The binder covered a surface on an F-box/LRR-repeat protein from Prunus yedoensis var. nudiflora, made up of a short helix, a hydrophobic loop and the edge of a strand. All structures and binding outcomes here were computed rather than measured.

Target sequence: MQILSKIYFEGGLPYSFMNLKTLEVVTSLNKSDVPGIACLFKSSPVVQTLNMAITSIHRLANDRWNNILLDRAGCSEEQFWESQAQTLSPFLCHLKLANLRVADPMHVVDVARFLLKHGRELQEMVISVNKAYTLPAWDFCNKISIIEGLPRSSDVKLSCLIN

Starting binder, 84 residues: MSLKEAIEIFRKKVKKKAEEDDDDGSDAVVELEENKDDGIYFFKIKKKGDRLTIVIEIDVDDEDEEDLIKLLMAFLQVVFKNDQ

The predicted pose of the binder on its target:
Amino acid sequence: MQILSKIYFEGGLPYSFMNLKTLEVVTSLNKSDVPGIACLFKSSPVVQTLNMAITSIHRLANDRWNNILLDRAGCSEEQFWESQAQTLSPFLCHLKLANLRVADPMHVVDVARFLLKHGRELQEMVISVNKAYTLPAWDFCNKISIIEGLPRSSDVKLSCLIN
Amino acid sequence: MSLKEAIEIFRKKVKKKAEEDDDDGSDAVVELEENKDDGIYFFKIKKKGDRLTIVIEIDVDDEDEEDLIKLLMAFLQVVFKNDQ
């Protein structure tokens, strides 16, 4: 996904998938991968269903942080997403369903906030948490509470499922 | 080298791999799997009708990065042409 991040900063893909209704992505979603996800959203302007699975248990906090494109630009993940609202408008205006499968809910909090804030046609978001990677119960409950408190219109159903 | 030139070079190299279909009835499948012990896991792009599936679990070194960029662009270009 880091490779697509570099392509995104160079202007994105030279084409868009105009008939694509479902986008499925399986990735680690480290900070360096975030612009790569945006690249796929930009190239998928009519997608209605997003299925995203995050395979990493922990965000990397080691030497790879020095190569994270967002940190080099002095930009938080939340600031990055917010700056993309106009560029990704076609995707945001067509997306109806987002399914996010995670081990740690905090890995998707920024993209979830972005989709809930800007997804004008969004009807439902489901965040599925893989219990096998769950930290202590108190930490898990705190993270679920943060997800459930994400701002959204009353028309959007947000579900947090524990598997 | 421009992005367009990189795409053209790798379209020829990857086209044969991208034309090898998965038996699950997909329109186009491109898959590269490396030894997980070497830090490169696997990379898969699959299109079936109006569904695009992208699996990228790659930890690449700087020296491999440019070749993987070219490969990814070639794979996505093949998928894009099949979508037309």

The binder's third strand paired with the target's strand from Thr22 to Val26, while its second helix lay against target Ile3, Ile7, Leu13 and Tyr15. Each candidate was made from the running best and compared with it.

## Candidate 1

Given isoleucine 54 to valine, valine 55 to aspartate and isoleucine 58 to serine, the candidate was expected to bind better than the starting design. Binder Val54 kept its backbone hydrogen bonds and its packing against target Leu40, and Asp55 still touched target Val26. Ser58 gained a backbone hydrogen bond to target Gln2, while binder Ile56 switched its backbone pairing from target Val26 to Met1. No mutation could be credited alone, and all three were carried forward.

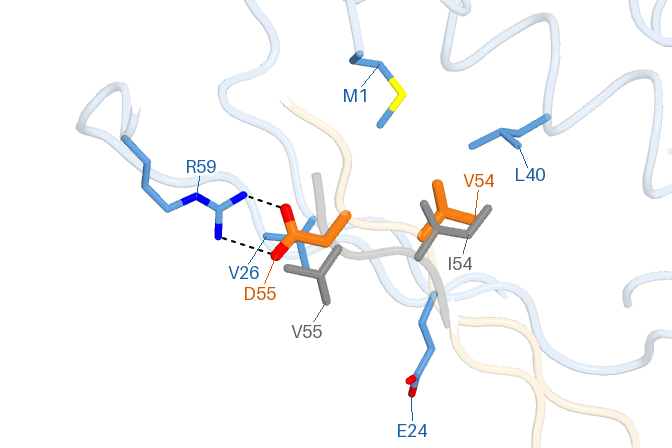
Isoleucine 54 to valine and valine 55 to aspartate near target Glu24, Val26, Leu40 and Arg59, with old side chains gray, new ones orange and target residues blue. Throughout, dashed lines are the polar contacts of just the one model drawn; the text counts only contacts that most of the models share.

## Candidate 2

With valine 54 to methionine, the predicted hold on the target was about the same. Methionine preserved the strand pairing and the contact with target Leu40, and also reached target Met1. The site apparently tolerated a longer, flexible hydrophobic side chain without rewarding it, so valine stayed.

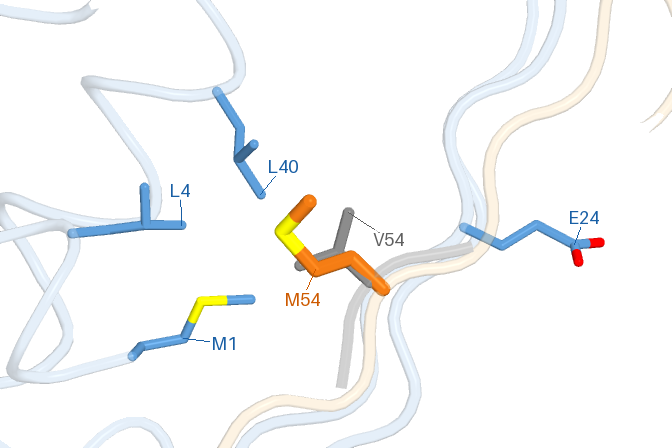
Valine 54 to methionine near target Met1, Leu4 and Leu40.

## Candidate 3

On mutating leucine 52 to valine, valine 60 to alanine and isoleucine 69 to phenylalanine, predicted binding fell sharply. No reliable complex emerged. Binder Leu52 had nestled among target Phe17, Leu20 and Leu23, and Ile69 against the target's helix. Underfilling the first site or crowding the second could have been responsible.

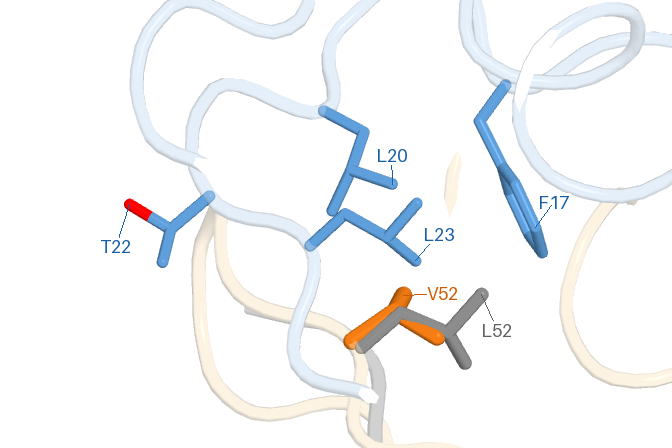
Leucine 52 to valine near target Phe17, Leu20 and Leu23.

## Candidate 4

Valine 54 to tyrosine, glutamate 57 to serine and valine 60 to methionine were together predicted to strongly disfavor complex formation. The binder could not be placed with confidence. A rigid tyrosine ring may not have fitted beside target Leu40 as methionine had, though binder Glu57's packing against target Leu60 was also at stake.

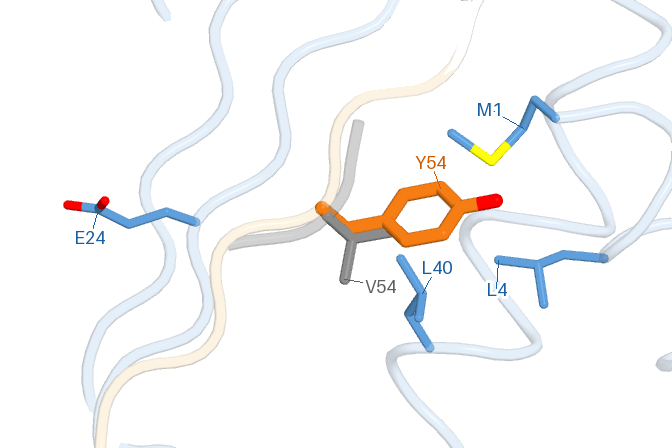
Valine 54 to tyrosine near target Met1, Leu4 and Leu40.

## Candidate 5

Given tyrosine 41 to arginine, leucine 52 to valine and leucine 72 to tyrosine, the candidate was expected to bind far less well than the running best. Its position on the target was uncertain. Binder Leu52 was shortened again, and Leu72, which had met target Ile3 and Leu4, became bulkier and more polar. Either could have spoiled the hydrophobic fit.

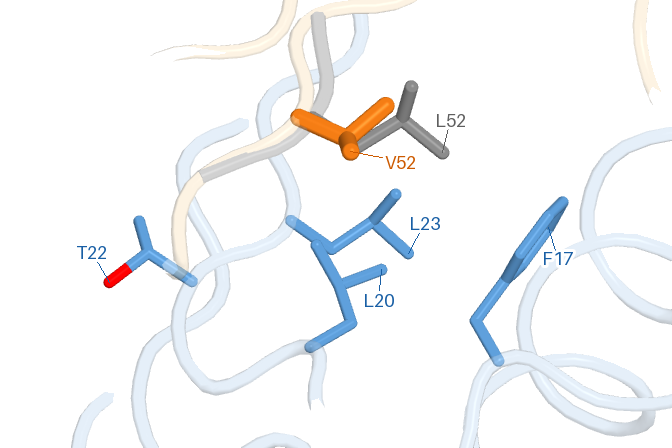
Leucine 52 to valine beside target Phe17, Leu20, Thr22 and Leu23.

## Candidate 6

With aspartate 50 to glutamine, leucine 52 to alanine and phenylalanine 80 to tyrosine, the modelled hold was much weaker. No dependable arrangement was found. Binder Asp50 had paired with the backbone of target Lys21 and Thr22, while Leu52 and Phe80 both touched target Phe17. Shrinking Leu52 was a recurring suspect, although it was never tested alone.

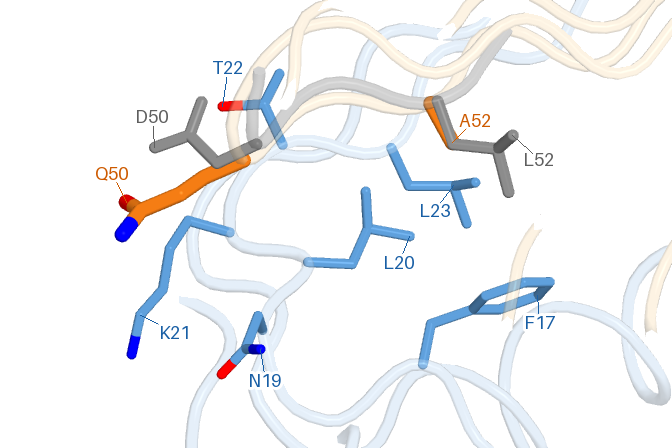
Leucine 52 to alanine and aspartate 50 to glutamine near target Phe17, Leu20, Lys21 and Thr22.

## Candidate 7

On mutating leucine 68 to arginine, isoleucine 69 to valine and phenylalanine 80 to methionine, predicted binding went down. Binder Arg68 only grazed target Ile3, as leucine had, and Val69 no longer reached target Lys6. Met80 kept target Tyr15 and Phe17 but traded Ser16 for Leu13. Losing an aromatic ring beside the target's own rings may have contributed.

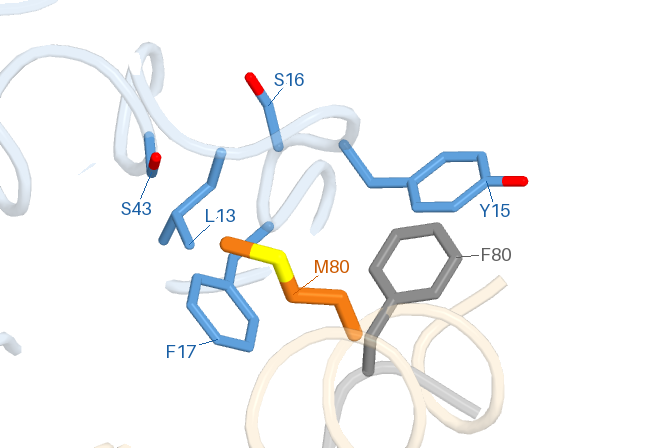
Phenylalanine 80 to methionine near target Leu13, Tyr15 and Phe17.

## Candidate 8

Phenylalanine 42 to tyrosine, isoleucine 56 to arginine and leucine 76 to lysine were predicted to work strongly against complex formation. No credible binding mode remained. Binder Ile56 had rested on target Ile3, and Leu76 on target Leu13 and Tyr15. Burying a charge is costly, which plausibly mattered at both sites.

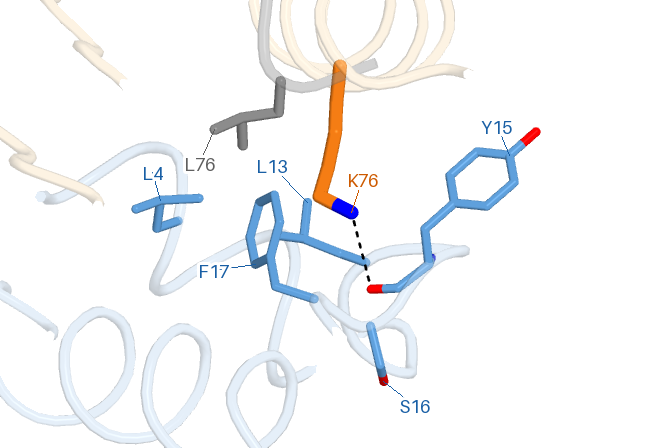
Leucine 76 to lysine near target Leu13, Tyr15 and Phe17.

## Candidate 9

Given aspartate 83 to glutamate, the candidate was expected to far surpass the running best in binding. Binder Asp83 had touched target Phe17 and hydrogen-bonded to Met18 and Asn19, yet Glu83 made no lasting contact. Elsewhere, binder Leu76 gained target Phe17 and Val54 gained target Met1, while other packing was lost. The binder may have settled differently, but the contacts did not clearly explain the gain. Glu83 was carried forward.

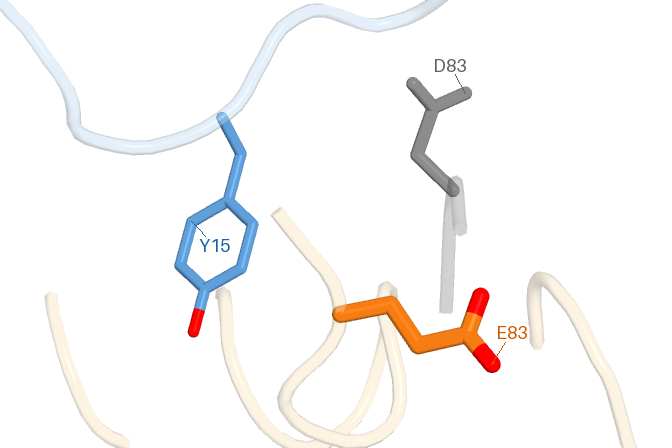
Aspartate 83 to glutamate with target Tyr15, the old binder laid onto the new pose.

## Candidate 10

With leucine 32 to valine, aspartate 50 to threonine and leucine 76 to phenylalanine, the predicted hold was far weaker. Binder position 32 stayed off the interface, and Thr50 preserved the backbone pairing. Phe76 exchanged target Tyr15 for Leu40, and binder Val54 and Ile56 lost packing near the target's N-terminus. The larger ring may have shifted the binder.

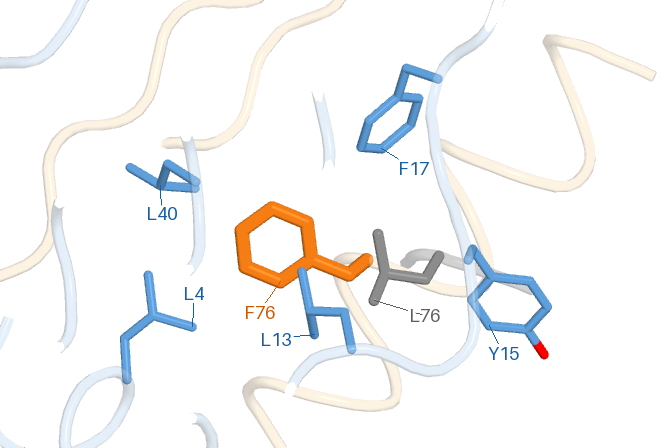
Leucine 76 to phenylalanine near target Leu13, Tyr15, Phe17 and Leu40.

## Candidate 11

On mutating valine 54 to threonine, glutamate 65 to aspartate and phenylalanine 80 to tryptophan, computed binding dropped steeply. Binder Asp65 kept the salt bridge to target Lys6, and Trp80 hydrogen-bonded to the backbone of target Ser16. Thr54 remained paired but no longer packed against target Met1 or Leu40, suggesting that a hydroxyl suited this greasy site poorly.

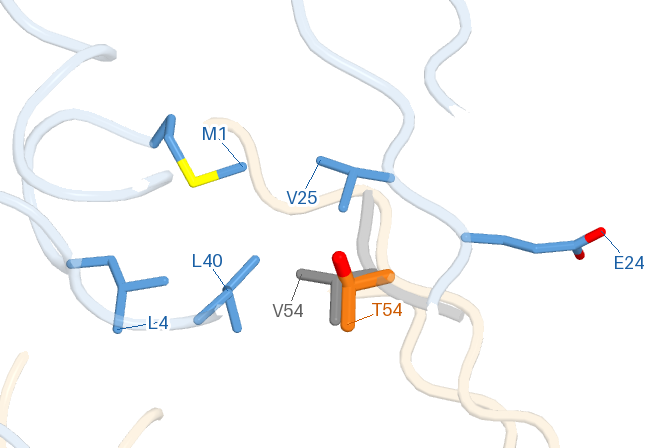
Valine 54 to threonine near target Met1, Val25 and Leu40.

## Candidate 12

Isoleucine 69 to lysine was predicted to strongly disfavor complex formation. Binder Lys69 kept target Ile3, added Ile7 and formed a salt bridge with Glu10, but also sat close to the target's positively charged Lys6. That repulsion, along with packing lost at binder Val54 and Ile56, may have outweighed the new bridge.

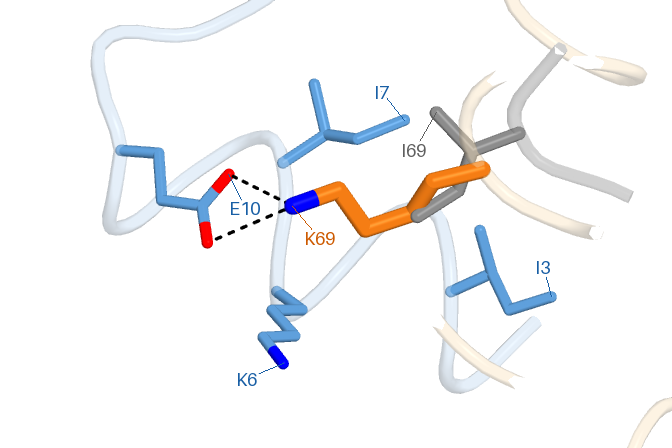
Isoleucine 69 to lysine near target Ile3, Lys6, Ile7 and Glu10.

## Candidate 13

Given isoleucine 56 to leucine, isoleucine 69 to lysine and valine 79 to alanine, the candidate was expected to bind better than the running best. Binder Lys69 again bridged to target Glu10, now without the close approach to Lys6. Leu56 packed against target Leu4 instead of Ile3, and Ala79 gave up a marginal contact with target Phe17. Since lysine alone had fared badly, one or both companions presumably helped accommodate it. All three were carried forward.

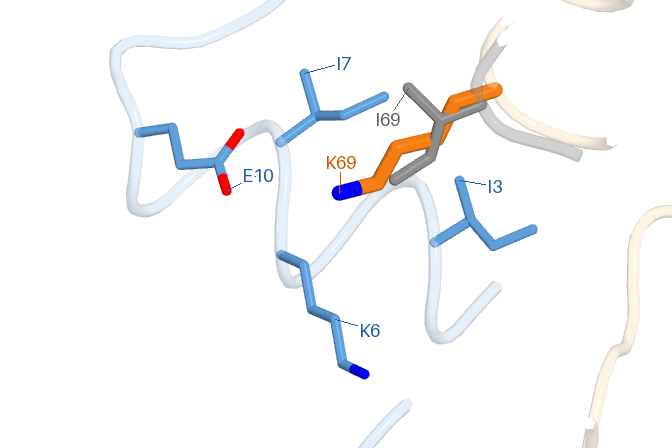
Isoleucine 69 to lysine with target Ile3, Lys6, Ile7 and Glu10.

## Candidate 14

With leucine 68 to valine, the modelled hold was much weaker. Binder Val68 still touched target Ile3, but Leu56 moved from target Leu4 toward Val25, Val26 and Thr27. Valine is shorter and less suited to helices, so it may have unsettled the packing, though its own contact did not explain the drop.

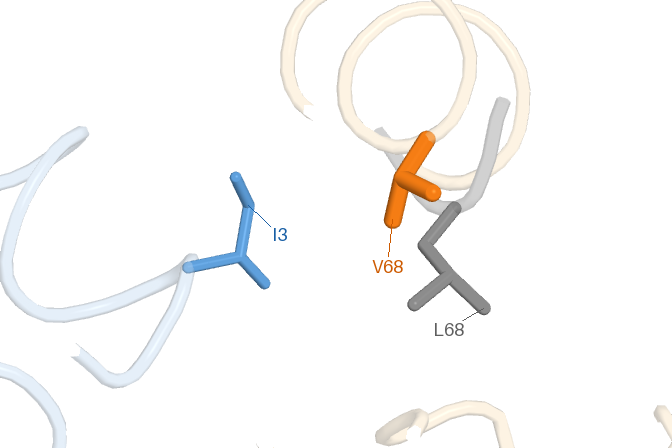
Leucine 68 to valine beside target Ile3.

## Candidate 15

On mutating leucine 76 to phenylalanine, predicted binding fell sharply. Binder Phe76 met the same target residues as leucine had, Leu13, Tyr15 and Phe17, but binder Gln77 lost its hydrogen bond to target Tyr15. Together with candidate 10, this suggested that the ring was too bulky here.

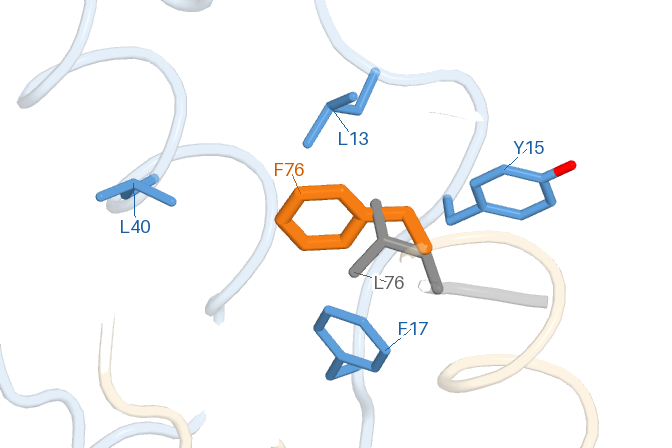
Leucine 76 to phenylalanine near target Leu13, Tyr15 and Phe17.

## What the target wanted

Candidate 13 was the best overall, predicted to bind far better than the start through a confidently modelled interface. It carried Val54, Asp55, Leu56, Ser58, Lys69, Ala79 and Glu83.

Final binder: MSLKEAIEIFRKKVKKKAEEDDDDGSDAVVELEENKDDGIYFFKIKKKGDRLTVDLESDVDDEDEEDLKKLLMAFLQVAFKNEQ

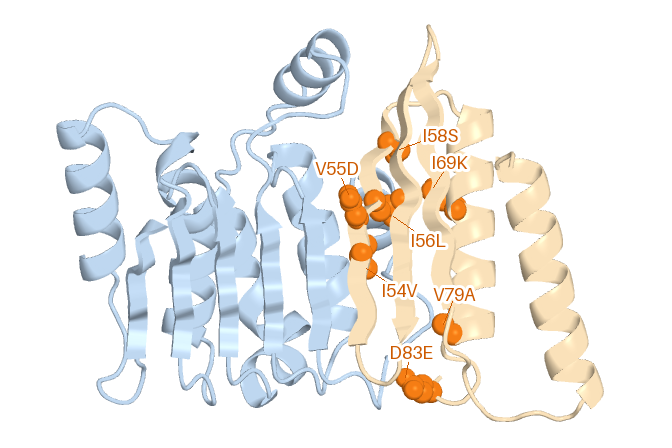
The whole final complex, with the target pale blue, the binder pale orange and side chains that differ from the start as orange spheres.

The predictions favored a binder strand paired with the target's strand edge and lined with aliphatic side chains: Leu52 against target Phe17, Leu20 and Leu23, valine or methionine at 54 against target Leu40, and Leu56 against target Leu4. They also favored binder Leu68 on target Ile3, and Leu76 and Phe80 on the loop around target Phe17.

Around this core, the favored design paired binder Arg51 with target Glu24, Asp55 with target Arg59, Asp59 with target Arg64, and Glu65 with target Lys6. Binder Lys69, facing target Glu10, was favored only alongside Leu56 and Ala79. Glutamate was preferred to aspartate at binder position 83, for unclear reasons.

The predictions argued directly against valine at binder position 68 and phenylalanine at 76. Less certainly, because these mutations came in groups, they discouraged shrinking 52, placing polar side chains at 54 or 72, and burying charge at 56 or 76.